# Side-chain swaps in a minibinder against a DksA/TraR zinc finger protein

## The starting design and its binding site

The starting design was an 84-residue minibinder that laid a helix, its strands and their loops against a largely helical surface of a bacterial zinc finger DksA/TraR C4-type domain-containing protein. All structures and binding outcomes described here were predicted by computation, and none was measured in an experiment.

Target sequence: MDIDSIVKELNIRKTELEARLERTHKHIYQKEQPVSANFNEQVKETENDGLVMVLEAEGVEELAQVNRALRRISDDTYQGCVKCGSPIGEDRLKAIPYTDSCISCAADH

Starting binder sequence: GNDLVRIEYDASTGISDLYRSFERIAEEFEPDSPGNRSLLAYSIRVEDVKGNPDALRLRAAFVFEDPDDAREFARRLEAAIRAQ

This is the structural model for those sequences.
Amino acid sequence: MDIDSIVKELNIRKTELEARLERTHKHIYQKEQPVSANFNEQVKETENDGLVMVLEAEGVEELAQVNRALRRISDDTYQGCVKCGSPIGEDRLKAIPYTDSCISCAADH
Amino acid sequence: GNDLVRIEYDASTGISDLYRSFERIAEEFEPDSPGNRSLLAYSIRVEDVKGNPDALRLRAAFVFEDPDDAREFARRLEAAIRAQ
């Protein structure tokens, strides 16, 4: 397996996720505009904030998965399924570098 | 509504390249980019396809402040998919 290529891919995704989360975090927590006094506008603003927060949470989880994958490479456990111990296919790892499960055991997190 | 672009795309090859294309396009629509567009937040995920071990799914959602940006963004994503 070409581990160097996978580490490069994981680091690219890590950098992209970190930048994305920094921008999303700024939007959520560093807004300069006050909450609108108009009720309908307040409802609209609240709905947008809720969706942005859901997307931010998805990014945080993905970043955690990427960081775990990098740790597993350093620990020499990257290619073993965490559920059953069987090898994770190389083609699968190239497509989803942060997966920790073989195709038989795959589950959403 | 007009402020959200949601896409799912299943394929047996090319998902990583498409992921990178989506990230590049999203970067162009960030408020801090030269275009000064209105992308507020997004998620791009690669998932398994239930019942089809030979395929992967690119699932993405993008939230915009300006609906015109969302429409143009959707056009850019469709073009990237066709270029596959």

On the binder's first helix, Y19 rested against target R13, while R20 and E23 formed salt bridges with target E9 and R20, respectively. Binder D3, E30 and D48 likewise paired with target K44, R23 and R92.

The strands supplied most of the packing. Binder L40, A41 and V63 covered target H27, L51, V52 and L55, binder Y42 lay against target R20, and binder S43 hydrogen-bonded to target E58. Binder P53 and L56 met target I103 and I96. Each mutant was made from, and compared with, the best design so far, called the template.

## Polar contacts across the interface

With S43->R, the modelled interface deteriorated. The serine had packed against target E58 as well as hydrogen-bonding to it, whereas the arginine could not be placed reliably. Although its charge complements glutamate, it may have been too long for the site.

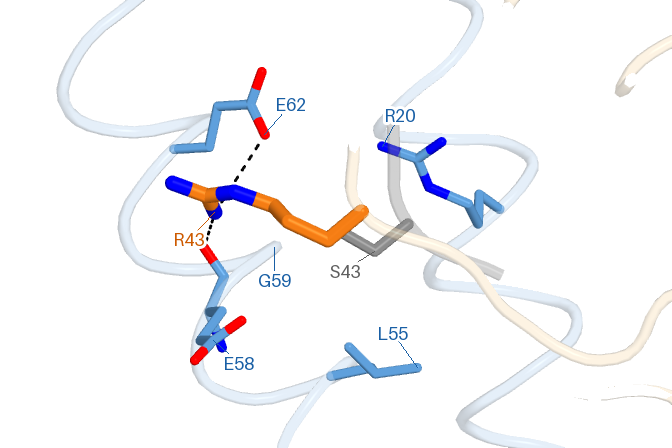
The S43->R swap, with the old side chain in gray, the new one in orange and target R20, L55, E58, G59 and E62 in blue. Only one of the repeated predictions is pictured each time, with dashes for its possible hydrogen bonds; the discussion ignores those that don't recur across predictions.

D3->Y made the modelled interface deteriorate sharply. The loop aspartate had formed a salt bridge with target K44, which a neutral aromatic ring cannot reproduce. The tyrosine's position was uncertain, so lost charge and added bulk both remained possible causes.

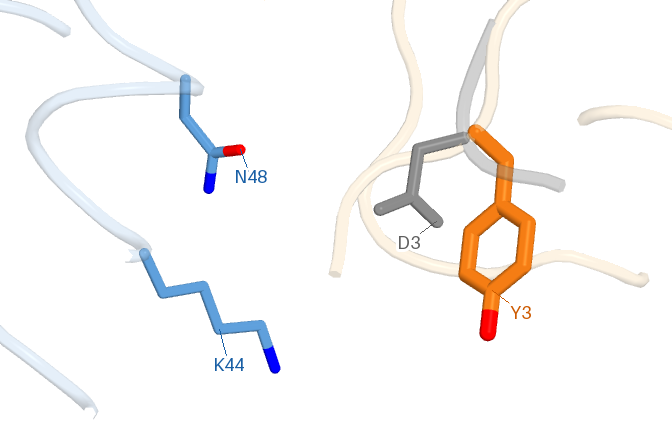
D3->Y beside target K44 and N48.

E23->R left the modelled interface essentially unchanged, and the swap was not kept. The glutamate had paired with target R20 while lying near the like-charged target E16. The arginine paired with E16 but approached target R13, apparently exchanging one mix of attraction and repulsion for another.

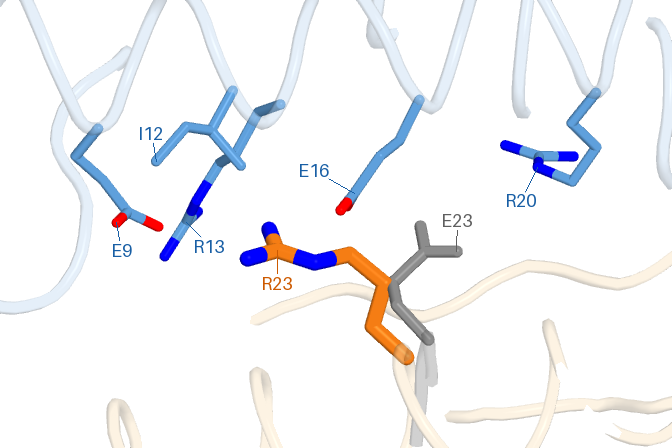
E23->R among target R13, E16 and R20.

The charge reversal D48->K caused a large deterioration in the modelled interface. The aspartate, on the second strand, had formed a salt bridge with target R92. No dependable placement emerged for the lysine, but repulsion from that arginine was a plausible explanation.

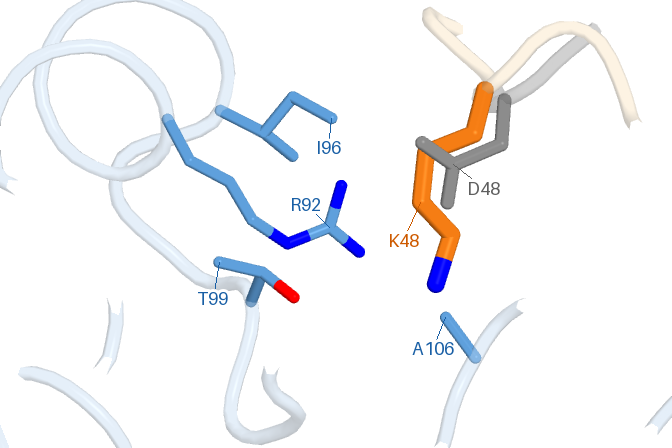
D48->K with target R92, I96, T99 and A106.

## The second strand against target V52 and L55

The modelled interface deteriorated in the A41->H mutant. The alanine had nestled against target V52 and L55, and the histidine kept those contacts while adding packing and a hydrogen bond to target T24. Fitting a large polar ring against this hydrophobic patch may have cost more than the new bond returned.

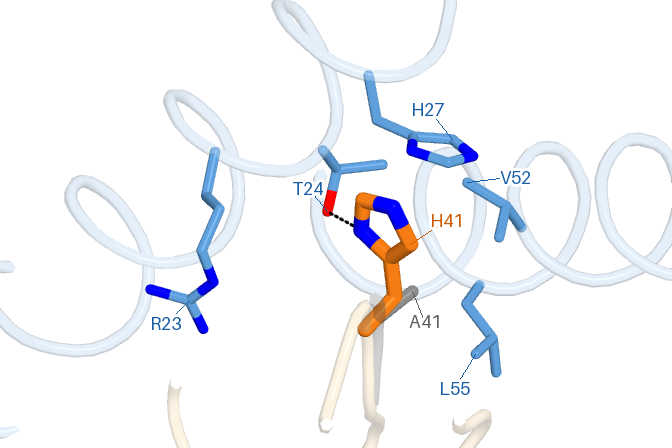
A41->H near target T24, V52 and L55.

A41->V made no appreciable difference to the modelled interface. The valine touched target T24 as well as V52 and L55, while binder V63 lost its contact with L55. A modest nonpolar enlargement seemed to be tolerated without benefit, and the template retained alanine.

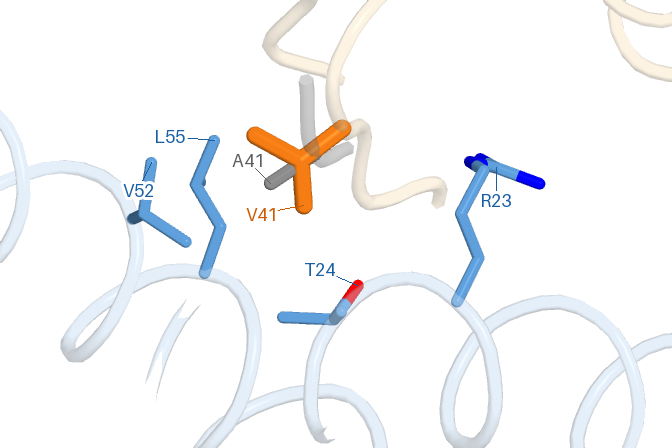
A41->V facing target T24, V52 and L55.

## The loop at target R23 and the third strand

E30->D improved the modelled interface, and this mutant became the template. Both acids packed against target R23 and formed a salt bridge with it. With aspartate, binder D32 also paired with R23, although binder D3 lost its bridge to target K44. The shorter side chain may have let the acidic loop settle more favorably around the arginine.

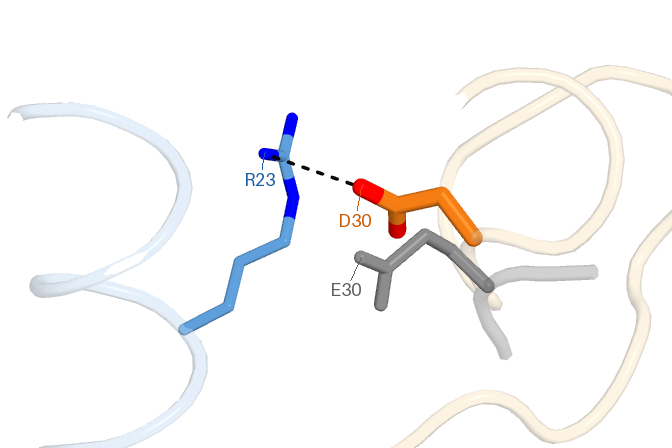
E30->D next to target R23.

L56->Q also improved the modelled interface and was carried forward with D30. The leucine had contacted target I96, whereas the glutamine reached both A95 and I96, suggesting that length mattered more here than hydrophobicity. Elsewhere, binder D3 and Y19 gained hydrogen bonds to target N48 and R20, respectively, and binder D32 switched from target R23 to K26.

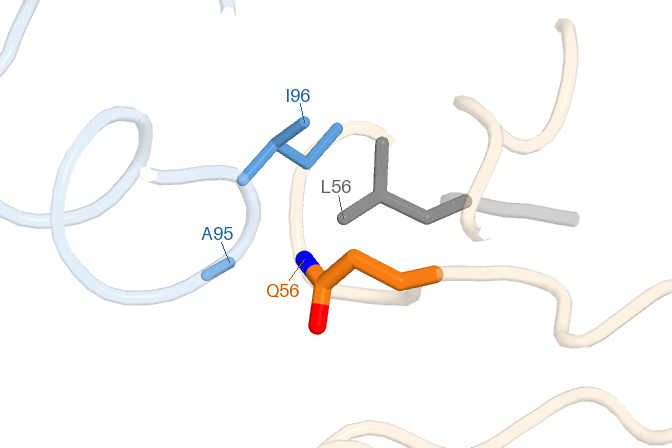
L56->Q alongside target A95 and I96.

On the reversion D30->E, the modelled interface deteriorated. The salt bridge to target R23 persisted, but binder D32 parted from target K26 and binder S43 stopped packing against target L55. Aspartate was thus preferred in both backgrounds, probably through its influence on surrounding contacts.

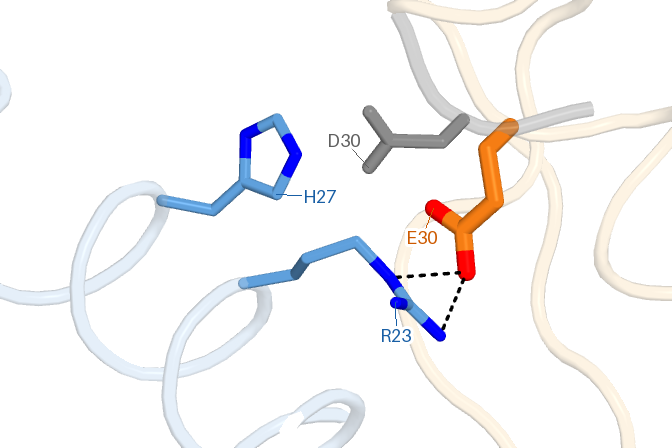
D30->E with target R23 and H27.

## The first helix and the strands

S16->R led to a deterioration of the modelled interface. The serine had only grazed target E9 and R13, while the arginine formed a salt bridge with E9 and a hydrogen bond to the backbone of target K94. Losses elsewhere may have outweighed these gains, since binder Y42 no longer hydrogen-bonded to target R23 and binder S43 no longer packed against target E58.

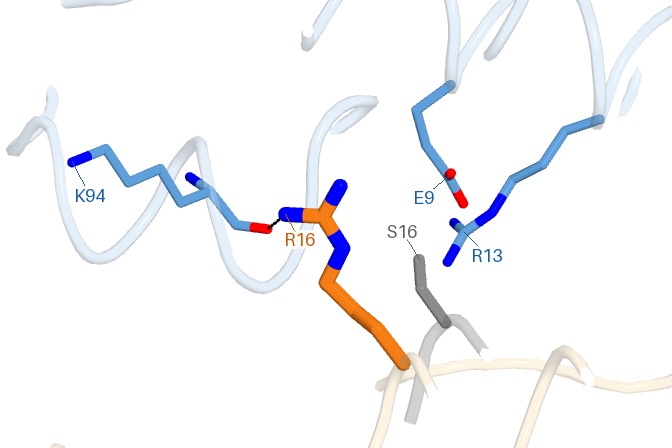
S16->R near target E9, R13 and K94.

The modelled interface deteriorated markedly with R20->V. The binder's arginine had paired with target E9, but the valine found no lasting partner, and the hydrogen bonds from binder D3 to target N48 and binder Y19 to target R20 disappeared. A short nonpolar side chain appeared poorly suited to this charged surface.

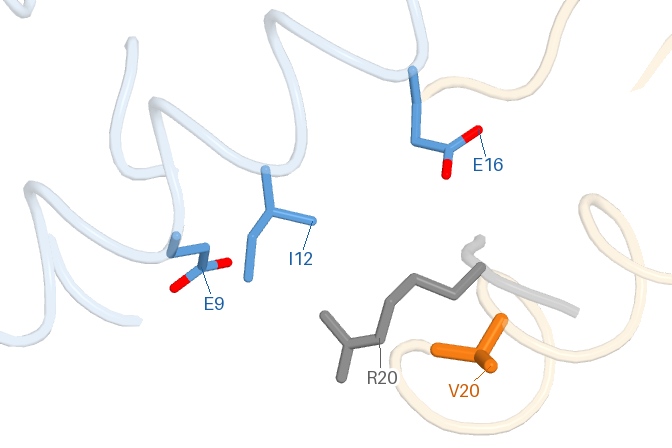
Binder R20->V opposite target E9, I12 and E16.

In the Q56->V mutant, the modelled interface deteriorated. Like the earlier leucine, the valine contacted target I96 without reaching A95, consistent with an advantage from glutamine's length. Binder D3, L4 and S43 also lost interactions with target N48, L51 and L55, respectively.

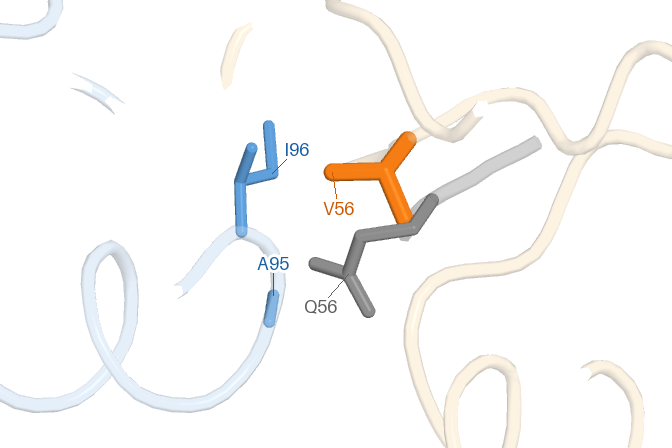
Q56->V beside target A95 and I96.

Y19->H caused the modelled interface to deteriorate. The tyrosine had lain against target R13 and hydrogen-bonded to target R20 and E62. The histidine stayed against R13 and hydrogen-bonded to it instead, probably because the smaller ring could not span the distance to the former partners.

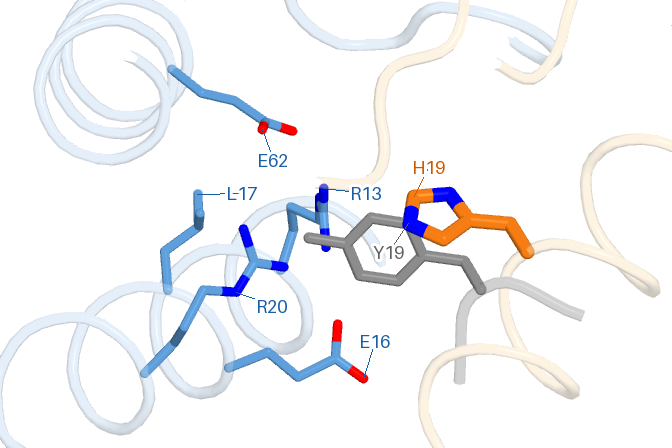
Y19->H among target R13, E16, L17, R20 and E62.

A steep deterioration of the modelled interface followed I44->K. The isoleucine had made only glancing contact with target R20 and E62, but the lysine brought a positive charge close to R20, which also lost its hydrogen bond with binder Y19. Repulsion at a lightly engaged position thus seemed to disturb its neighbors.

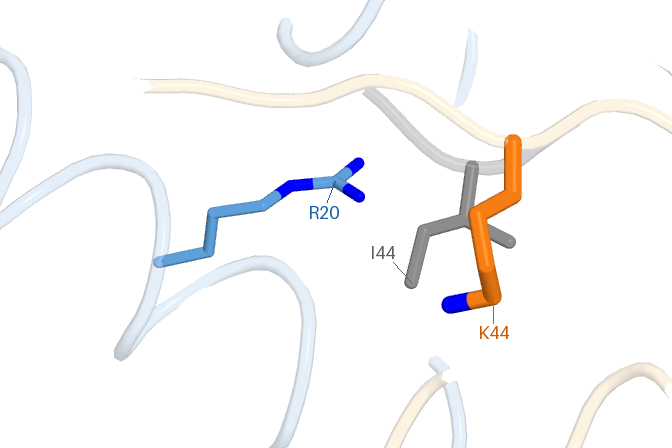
Binder I44->K next to target R20.

With D48->S, the modelled interface deteriorated greatly. The serine still hydrogen-bonded to target R92, but the salt bridge was gone. Together with the lysine mutant, this pointed to a need for negative charge that polarity alone did not meet.

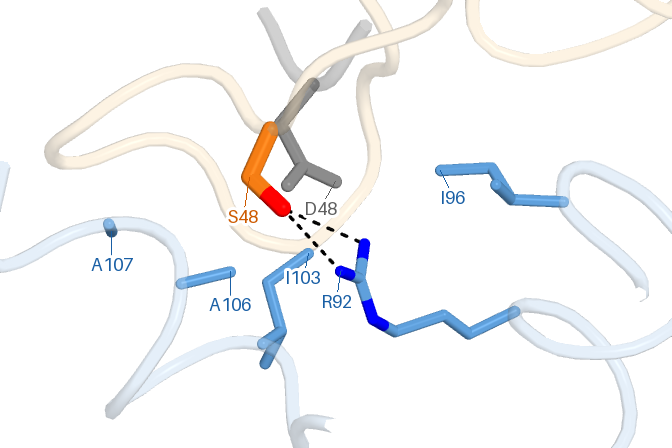
D48->S near target R92, I96, I103 and A106.

The modelled interface also deteriorated after L40->N. In this template the leucine only brushed target T24, H27 and V52, and the asparagine packed against H27, so local contacts did not explain the result. The cost may have arisen elsewhere, as binder Y19, D32 and Y42 lost polar links to target R20, K26 and R23.

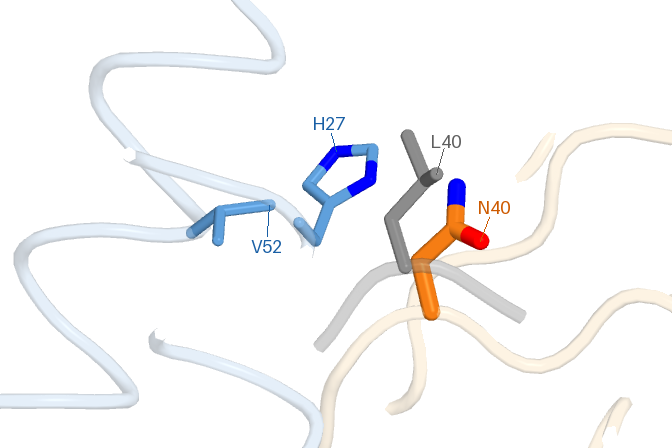
L40->N with target H27 and V52.

## The helix at target R13 and the N-terminal loop

The charge reversal R20->E improved the modelled interface and joined D30 and Q56 in the template. The binder's arginine had paired with target E9, whereas the glutamate paired with target R13. It also lay near the like-charged target E16, but a new salt bridge from binder R24 to E16 may have offset that repulsion.

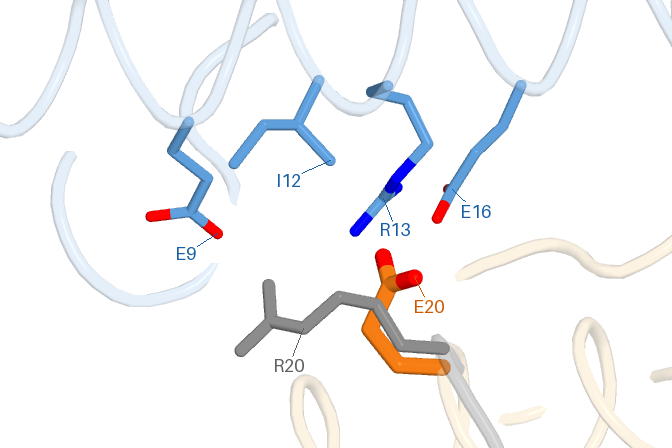
Binder R20->E opposite target E9, I12, R13 and E16.

D3->L produced a severe deterioration in the modelled interface. By this stage the aspartate scarcely reached target N48, and the leucine made no persistent contact with the target. This small difference did not account for the size of the effect, although the result echoed that of the tyrosine mutant.

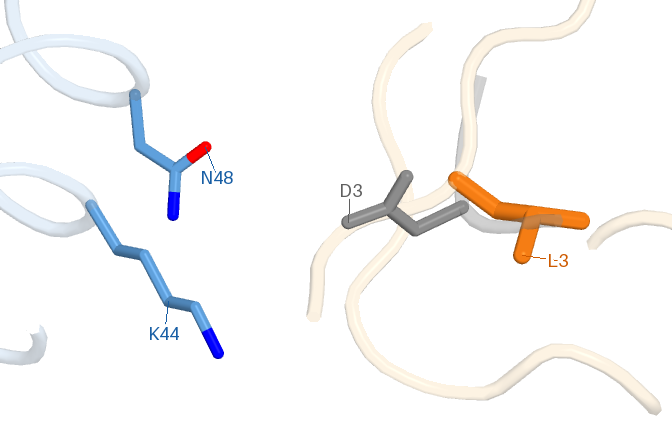
D3->L beside target K44 and N48.

## The whole interface

The best design carried R20->E + E30->D + L56->Q. Its modelled interface was greatly improved over that of the start and was predicted with confidence.

Final binder sequence: GNDLVRIEYDASTGISDLYESFERIAEEFDPDSPGNRSLLAYSIRVEDVKGNPDAQRLRAAFVFEDPDDAREFARRLEAAIRAQ

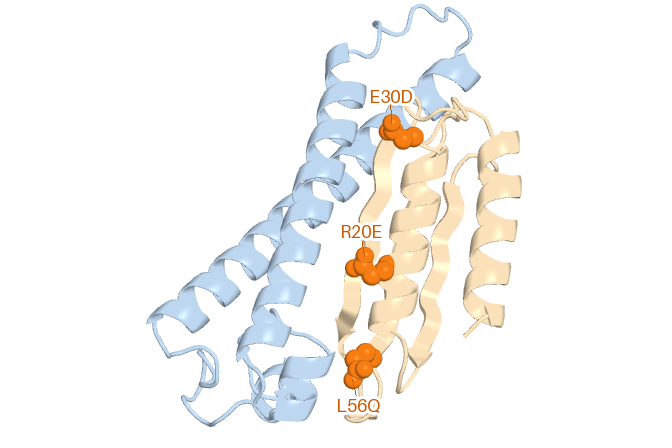
The final complex, with the target in pale blue, the binder in pale orange and the side chains that differ from the start as orange spheres.

The predictions favored a binder that met the target's basic residues with acids: D48 at target R92, D30 at target R23 and E20 at target R13, accompanied by E23 at target R20 and R23 and by D32 at target K26. Length appeared to matter as well, with aspartate preferred to glutamate at binder position 30, tyrosine to histidine at 19, and glutamine, which reached target A95 and I96, to leucine or valine at 56. Binder L4, A41, A61 and V63 covered the hydrophobic patch of target L51, V52 and L55, where position 41 suited a small nonpolar side chain. Beside it, binder S43 supplied a compact hydrogen-bond partner for target E58.

The predictions disfavored positive charge at binder positions 16, 43, 44 and 48, a neutral serine at 48, valine at 20, asparagine at 40, histidine at 41, and bulky uncharged replacements for D3. Added contacts did not guarantee a better modelled interface, and lightly engaged binder residues such as D3 and I44 were among the most sensitive to replacement.